Variants of a minibinder against a Bacillota protein

The target was the large polyvalent protein associated domain-containing protein from Bacillota.

Target sequence: MTSIYYQANRSYPLTQSEQEQVAQILKECEKSYPFPERGEALRQYSYDPADPACIFSGSAKLPYPYDDDDETMEMQTEALFFLIEWLTSVRRVIPDAQWDASLEDVELIWDEENGYRLMTNEEYEDYY

Starting binder sequence: RRKRRLSPENQEIDRTFEAGFRAAMREVSRMEREGSPEAAALRRALLKAGNAFSLRMLLIRFAQ

The two are predicted to dock like this:
Amino acid sequence: MTSIYYQANRSYPLTQSEQEQVAQILKECEKSYPFPERGEALRQYSYDPADPACIFSGSAKLPYPYDDDDETMEMQTEALFFLIEWLTSVRRVIPDAQWDASLEDVELIWDEENGYRLMTNEEYEDYY
Amino acid sequence: RRKRRLSPENQEIDRTFEAGFRAAMREVSRMEREGSPEAAALRRALLKAGNAFSLRMLLIRFAQ
Repeated sequence: MTSIYYQANRSYPLTQSEQEQVAQILKECEKSYPFPERGEALRQYSYDPADPACIFSGSAKLPYPYDDDDETMEMQTEALFFLIEWLTSVRRVIPDAQWDASLEDVELIWDEENGYRLMTNEEYEDYY
Repeated sequence: RRKRRLSPENQEIDRTFEAGFRAAMREVSRMEREGSPEAAALRRALLKAGNAFSLRMLLIRFAQ
């Protein structure tokens, strides 16, 4: 089972405007998510007072097969592209946070112009 | 961090894709410099295809 994980750290909490924008983004992400019965839209974990710098965090499972669906790879690909575009939108609301985001234990790459993407195989081999 | 190696067949598929992807991105960059109105849409489509391919390679690694 494959998930994305994401976390934003900052020394002060989300402002009211940031909270409202993030909440709206998460609401629209859930509403438009293409595979709600097999996977998860972006969601936010509850605030943890033991880690007060973590002002936003969450995870989302990629779709998984119920049966002999030969299309699972295509479904996971579509979901991932969907999720990282929406995650990009969240990051742009709080761009001054320190962001960590990954597909399992593999870091997502942030490109200021284009947003999040997966690392290429060449990048993977260089980093790991 | 865990290393998961691609088979020789999948390494060749990856090299072929990466070469084509780089060539296509160079062409899109040329189109942007020349002011082509299609360049932004083509860049988005290429980035989507790159993400799809990269996911496929990672899922293959995770399954090993």

All structures and binding outcomes described here were computed predictions, and none was measured experimentally.

1. Lys3Leu + Leu55Val + Arg61Met was predicted to bind worse than the starting design, which remained the parent sequence. Binder Lys3, in the N-terminal loop, had rested against target Tyr128. In the binder's second helix, Leu55 had contacted target Thr77, Leu80 and Leu118, while Arg61 had formed a hydrogen bond to target Asn121 and a salt bridge to target Glu125. The variant could not be placed reliably on the target, so reduced packing and lost polar bonds were only possible explanations.

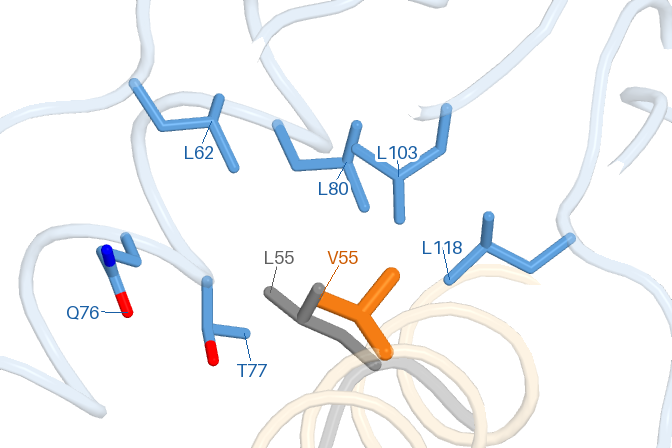
Leu55Val overlaid on the parent pose near target Thr77, Leu80 and Leu118, with the old side chain gray, the new one orange and target residues blue. These views use one predicted model apiece and draw its polar contacts as dashes; only those that persist from model to model count as bonds in the text.

2. Lys3Phe + Arg56Gln + Leu59Phe also came out behind in the prediction. Leu59 of the second helix had lain against target Met73, which binder Arg56 only grazed. A rigid aromatic ring may have fitted poorly there, but the variant's binding mode was uncertain and the other mutations could equally have been responsible.

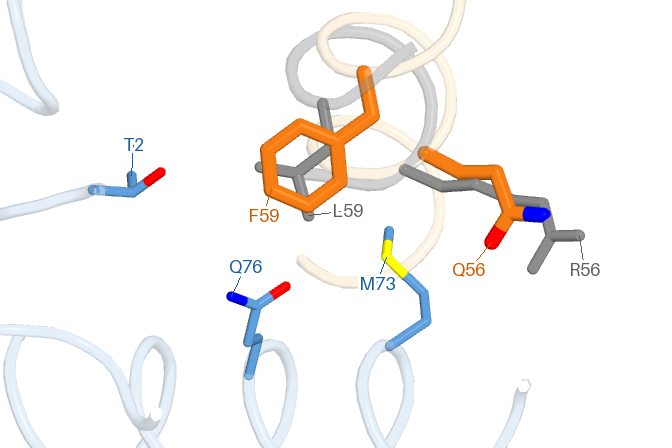
Leu59Phe and Arg56Gln beside target Thr2, Met73 and Gln76.

3. Leu59Arg was predicted to strengthen binding greatly and became part of the parent sequence. The arginine kept the contact with target Met73 and added a hydrogen bond to target Gln76. It probably suited this helix of the target because its hydrocarbon stem can lie along a methionine while its polar tip reaches an amide. Elsewhere, binder Arg43 gained a hydrogen bond to target Asn114, and binder Leu47 and Phe62 picked up contacts with target Phe81 and Tyr124, respectively.

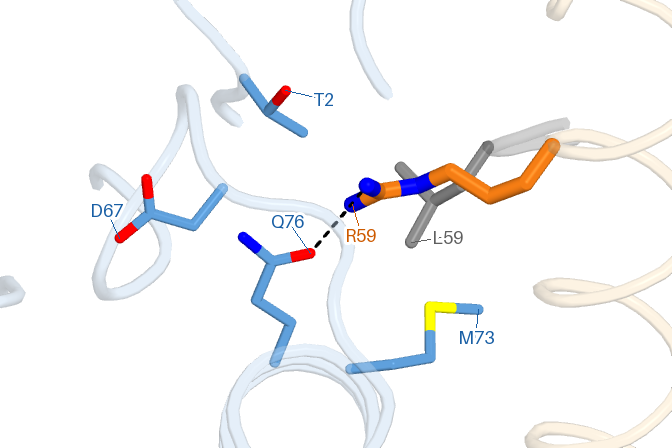
Leu59Arg with target Asp67, Met73 and Gln76.

4. With Leu47Gly + Ala52Asp + Ser54Lys, all in the second helix, predicted binding was far worse. Binder Leu47 had touched target Phe81 and Asn114, Ala52 had brushed target Thr77, and Ser54 had met target Leu118. No dependable complex emerged. Removing a hydrophobic side chain and placing charges near a largely nonpolar surface were both plausible causes, but their effects could not be separated.

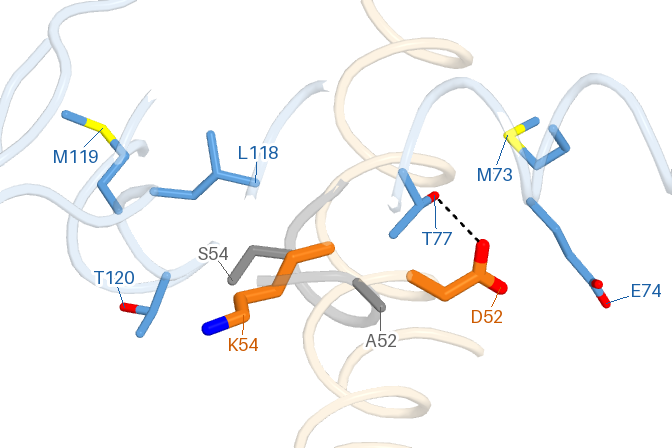
Ser54Lys and Ala52Asp near target Glu74, Thr77 and Leu118.

5. Leu55Lys was expected to reduce affinity sharply. The leucine had nestled among target Met73, Thr77, Leu80 and Leu118, whereas the lysine variant had no well-defined position on the target. Burying a charge is costly without a partner to replace the surrounding water, which suggested that this site needed a hydrophobic residue.

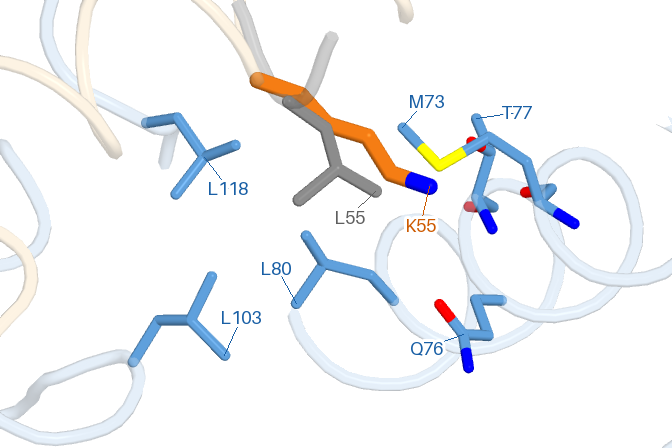
Leu55Lys overlaid on the parent pose among target Met73, Thr77, Leu80 and Leu118.

6. Asn51Phe + Arg59Lys + Arg61Leu was predicted to be neutral and was not retained. In the second helix, Phe51 kept the asparagine's contacts with target Phe81 and Leu118 and added target Thr77, Leu80 and Ile84. Lys59 reproduced the arginine's interactions with target Met73 and Gln76. Leu61 stayed against target Tyr124 but gave up the bonds to target Asn121 and Glu125. Gains and losses may have cancelled, or each may have been small.

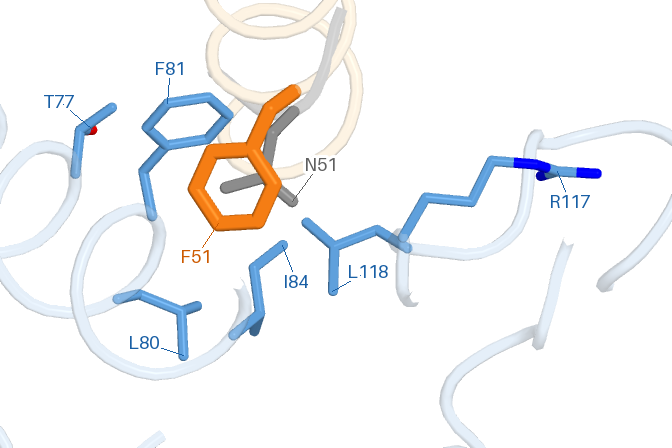
Asn51Phe facing target Thr77, Leu80, Phe81, Ile84 and Leu118.

7. Arg43His + Ser54Phe + Leu55Val fell far behind the parent sequence in the prediction. Arg43, in the second helix, had made a salt bridge with target Glu113 and a hydrogen bond with target Asn114, which a shorter, mostly uncharged histidine might not sustain. The other mutations changed the shape of two side chains that had met target Leu118. Without a trustworthy model of the complex, no single cause could be identified.

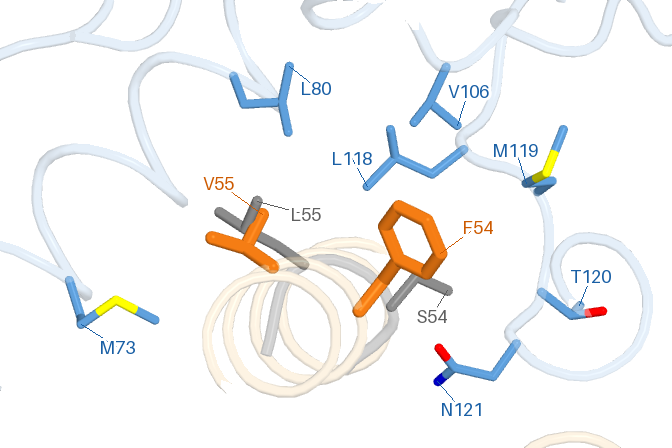
Ser54Phe and Leu55Val near target Leu80, Leu118 and Thr120.

8. Arg44Gly was predicted to be strongly deleterious. This second-helix arginine had leaned on target Phe81 and formed a salt bridge with target Glu85, whereas glycine made no lasting contact. The neighbouring binder Arg43 also lost its bonds to target Glu113 and Asn114. The penalty probably reflected these combined losses, perhaps compounded by glycine's tendency to loosen a helix.

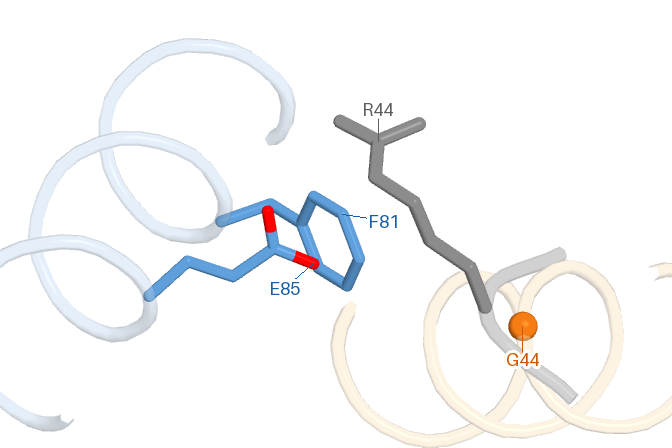
Arg44Gly opposite target Phe81 and Glu85.

9. Leu55Phe left predicted binding essentially unchanged, so leucine stayed. The ring preserved the contacts with target Met73, Thr77, Leu80 and Leu118 and extended to target Leu62, Gln76 and Leu103. The pocket apparently had room for a larger hydrophobic side chain, although filling more of it brought no computed advantage.

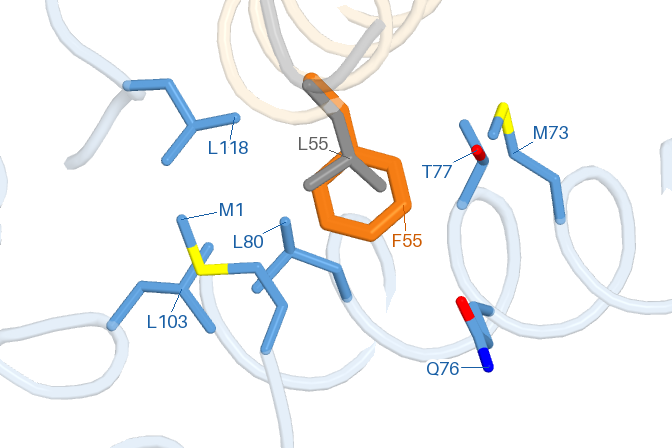
Leu55Phe among target Met73, Gln76, Leu80, Leu103 and Leu118.

10. Asn51Glu was predicted to weaken binding substantially. The glutamate remained against target Phe81 and exchanged packing against target Leu118 for a hydrogen bond to its backbone. Binder Arg4 gained a salt bridge to target Asp105, while binder Arg43 lost its own to target Glu113. A negative charge may have been unwelcome beside the nonpolar patch of an already acidic target.

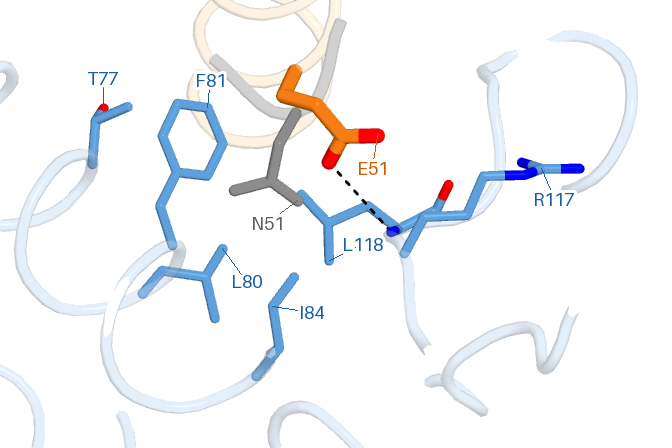
Asn51Glu with target Phe81, Arg117 and Leu118.

11. For Arg44Phe + Lys48Gly + Arg56Leu, the expected affinity was much lower. In the parent sequence, these second-helix residues had formed salt bridges with target Glu85, Glu78 and Asp70, respectively. The variant's placement was unresolved, but none of the replacements could supply a positive charge. Lost complementarity to the acidic surface was therefore a likely explanation for the set as a whole.

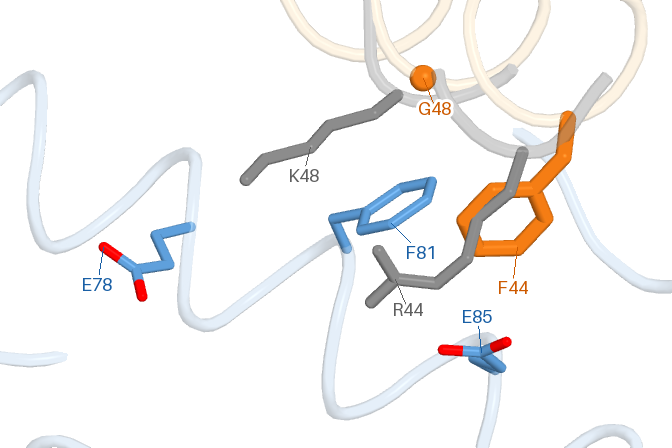
Arg44Phe and Lys48Gly opposite target Glu78, Phe81 and Glu85.

12. Arg4Phe came out level in the prediction and was not carried forward. Neither side chain made persistent contact with the target from this position in the binder's N-terminal loop. An aromatic ring presumably offered little where it had no surface to settle against.

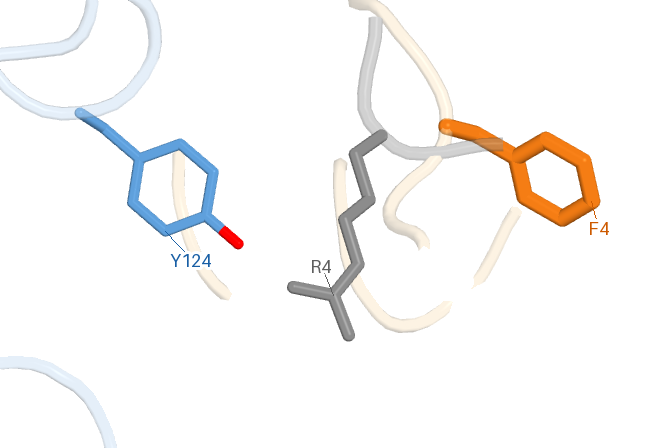
Arg4Phe shown with target Tyr124.

13. Gly50His was predicted to be beneficial and entered the parent sequence. The glycine had made no consistent contact, and the histidine only skimmed target Thr120. Meanwhile, binder Lys48 lost its salt bridge to target Glu78, so the contacts did not explain the gain. One possibility was that replacing a flexible glycine steadied the second helix.

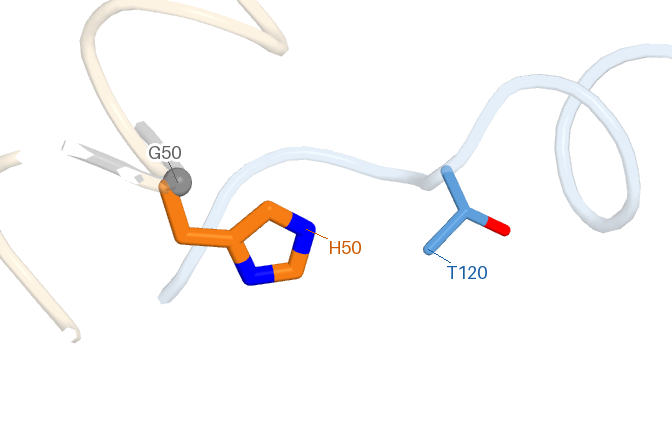
Gly50His beside target Thr120.

14. Lys3Met + Met25Gln + Asn51Ile was predicted to bind far worse. Binder Met3 gained a contact with target Tyr124, and position 25, in the first helix, stayed marginally in touch with target Asn114. Ile51 met target Thr77, Leu80, Phe81 and Ile84 but lacked the asparagine's hydrogen bond to the target Thr77 backbone. Binder Leu47 and Leu55 also lost contact with target Asn114 and Leu118, respectively. Since a variant with Phe51 had been tolerated, isoleucine's branched shape was a likelier problem than its hydrophobicity, though its effect was not isolated.

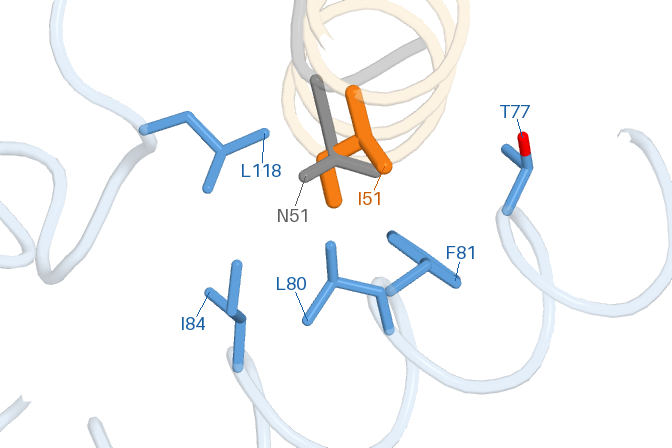
Asn51Ile facing target Thr77, Leu80, Phe81 and Ile84.

15. Leu47Asp was expected to reduce affinity severely. The leucine had covered part of target Phe81 and Asn114, and the variant gave no credible bound arrangement. Aspartate is short, charged and a poor partner for an aromatic face, so the result pointed to a need for nonpolar packing at position 47.

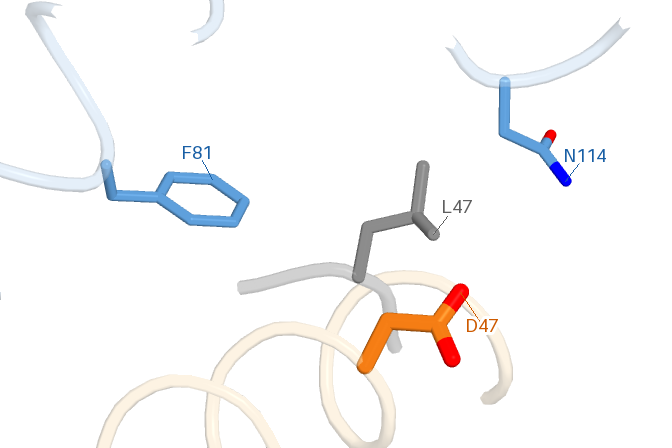
Leu47Asp next to target Phe81 and Asn114.

16. Asp14Ser + Ser54Asn + Arg61Leu came out ahead in the prediction, and all three mutations joined the parent sequence. In the first helix, Ser14 had less contact with target Asn121 than the aspartate had. Asn54 remained against target Leu118, and Leu61 kept target Tyr124 while losing the hydrogen bond to target Asn121. Binder Arg5 gained hydrogen bonds to the backbone of target Glu125 and Tyr128. This anchoring of the loop may have helped, but no individual mutation could be credited.

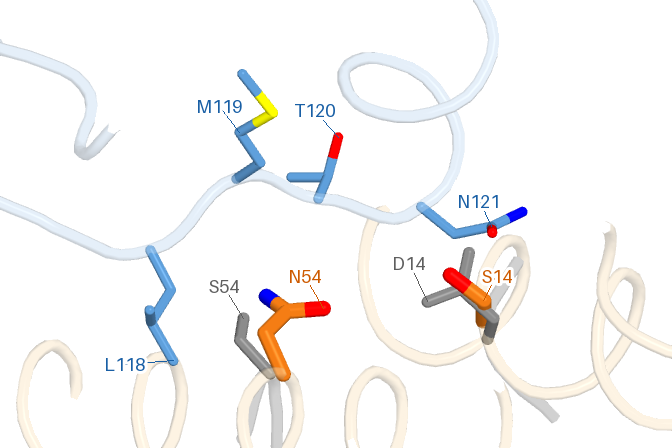
Ser54Asn and Asp14Ser near target Leu118, Thr120 and Asn121.

17. Asn54His made no appreciable difference to predicted binding, and asparagine was kept. The histidine touched target Thr120 as well as target Leu118. Elsewhere, binder Asn51 regained a hydrogen bond to the target Thr77 backbone, while binder Leu58 parted from target Tyr124. Position 54 thus seemed able to accommodate polar, largely uncharged side chains of different sizes.

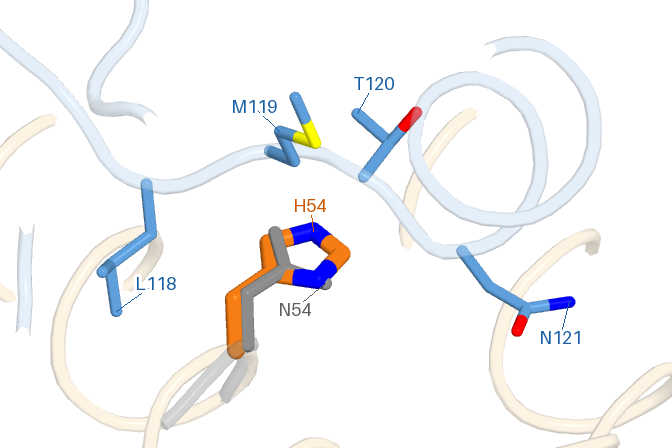
Asn54His alongside target Leu118, Met119 and Thr120.

18. Ser14Leu + Lys48Ile + His50Arg was predicted to be highly deleterious. Binder Lys48 had paired with target Glu78 and lain against target Phe81. Binder Ser14 had made only glancing contact with target Asn121, as had His50 with target Arg117 and Thr120. The variant's bound geometry was unclear, and so was the cause. Loss of the salt bridge was a doubtful explanation by itself, because variant 13 had improved without it.

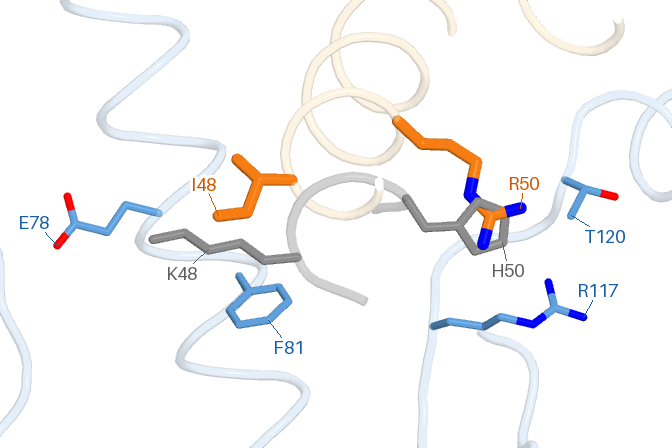
Lys48Ile and His50Arg with target Glu78, Phe81, Arg117 and Thr120.

The best design overall was variant 16, which carried Asp14Ser + Gly50His + Ser54Asn + Leu59Arg + Arg61Leu. It was predicted to bind far better than the starting design, and its interface was modelled with confidence.

Final binder sequence: RRKRRLSPENQEISRTFEAGFRAAMREVSRMEREGSPEAAALRRALLKAHNAFNLRMLRILFAQ

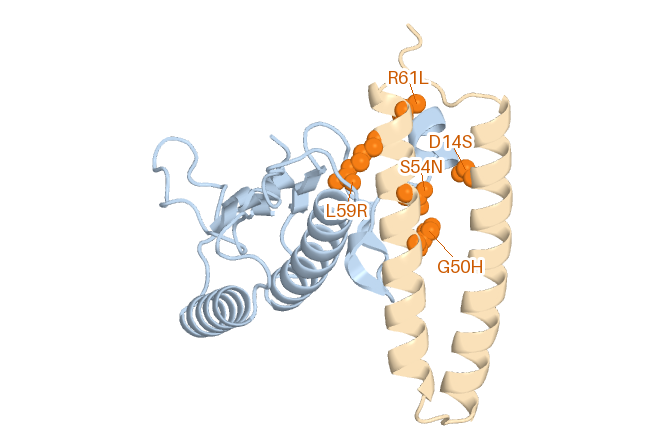
The final complex, with the target pale blue, the binder pale orange and the side chains that differ from the start as orange spheres.

The predictions favored a binder whose second helix presented a hydrophobic face to the target. Leu47 lay against target Phe81, and either leucine or phenylalanine at position 55 occupied the pocket formed by target Thr77, Leu80 and Leu118. Binder Leu58, Leu61 and Phe62 continued this face around target Tyr124. Long basic side chains were favored along its edges, most clearly Arg59 at target Met73 and Gln76, and Arg44 at target Phe81 and Glu85. Binder Arg43 and Lys48 supplied further salt bridges, although neither was tested alone. Histidine was preferred to glycine at position 50, and asparagine served at positions 51 and 54.

The clearest changes to avoid, according to the predictions, were an acidic residue at position 47 or 51, lysine at position 55 and glycine at position 44. Larger side chains that merely touched more of the target were not enough to enhance expected affinity.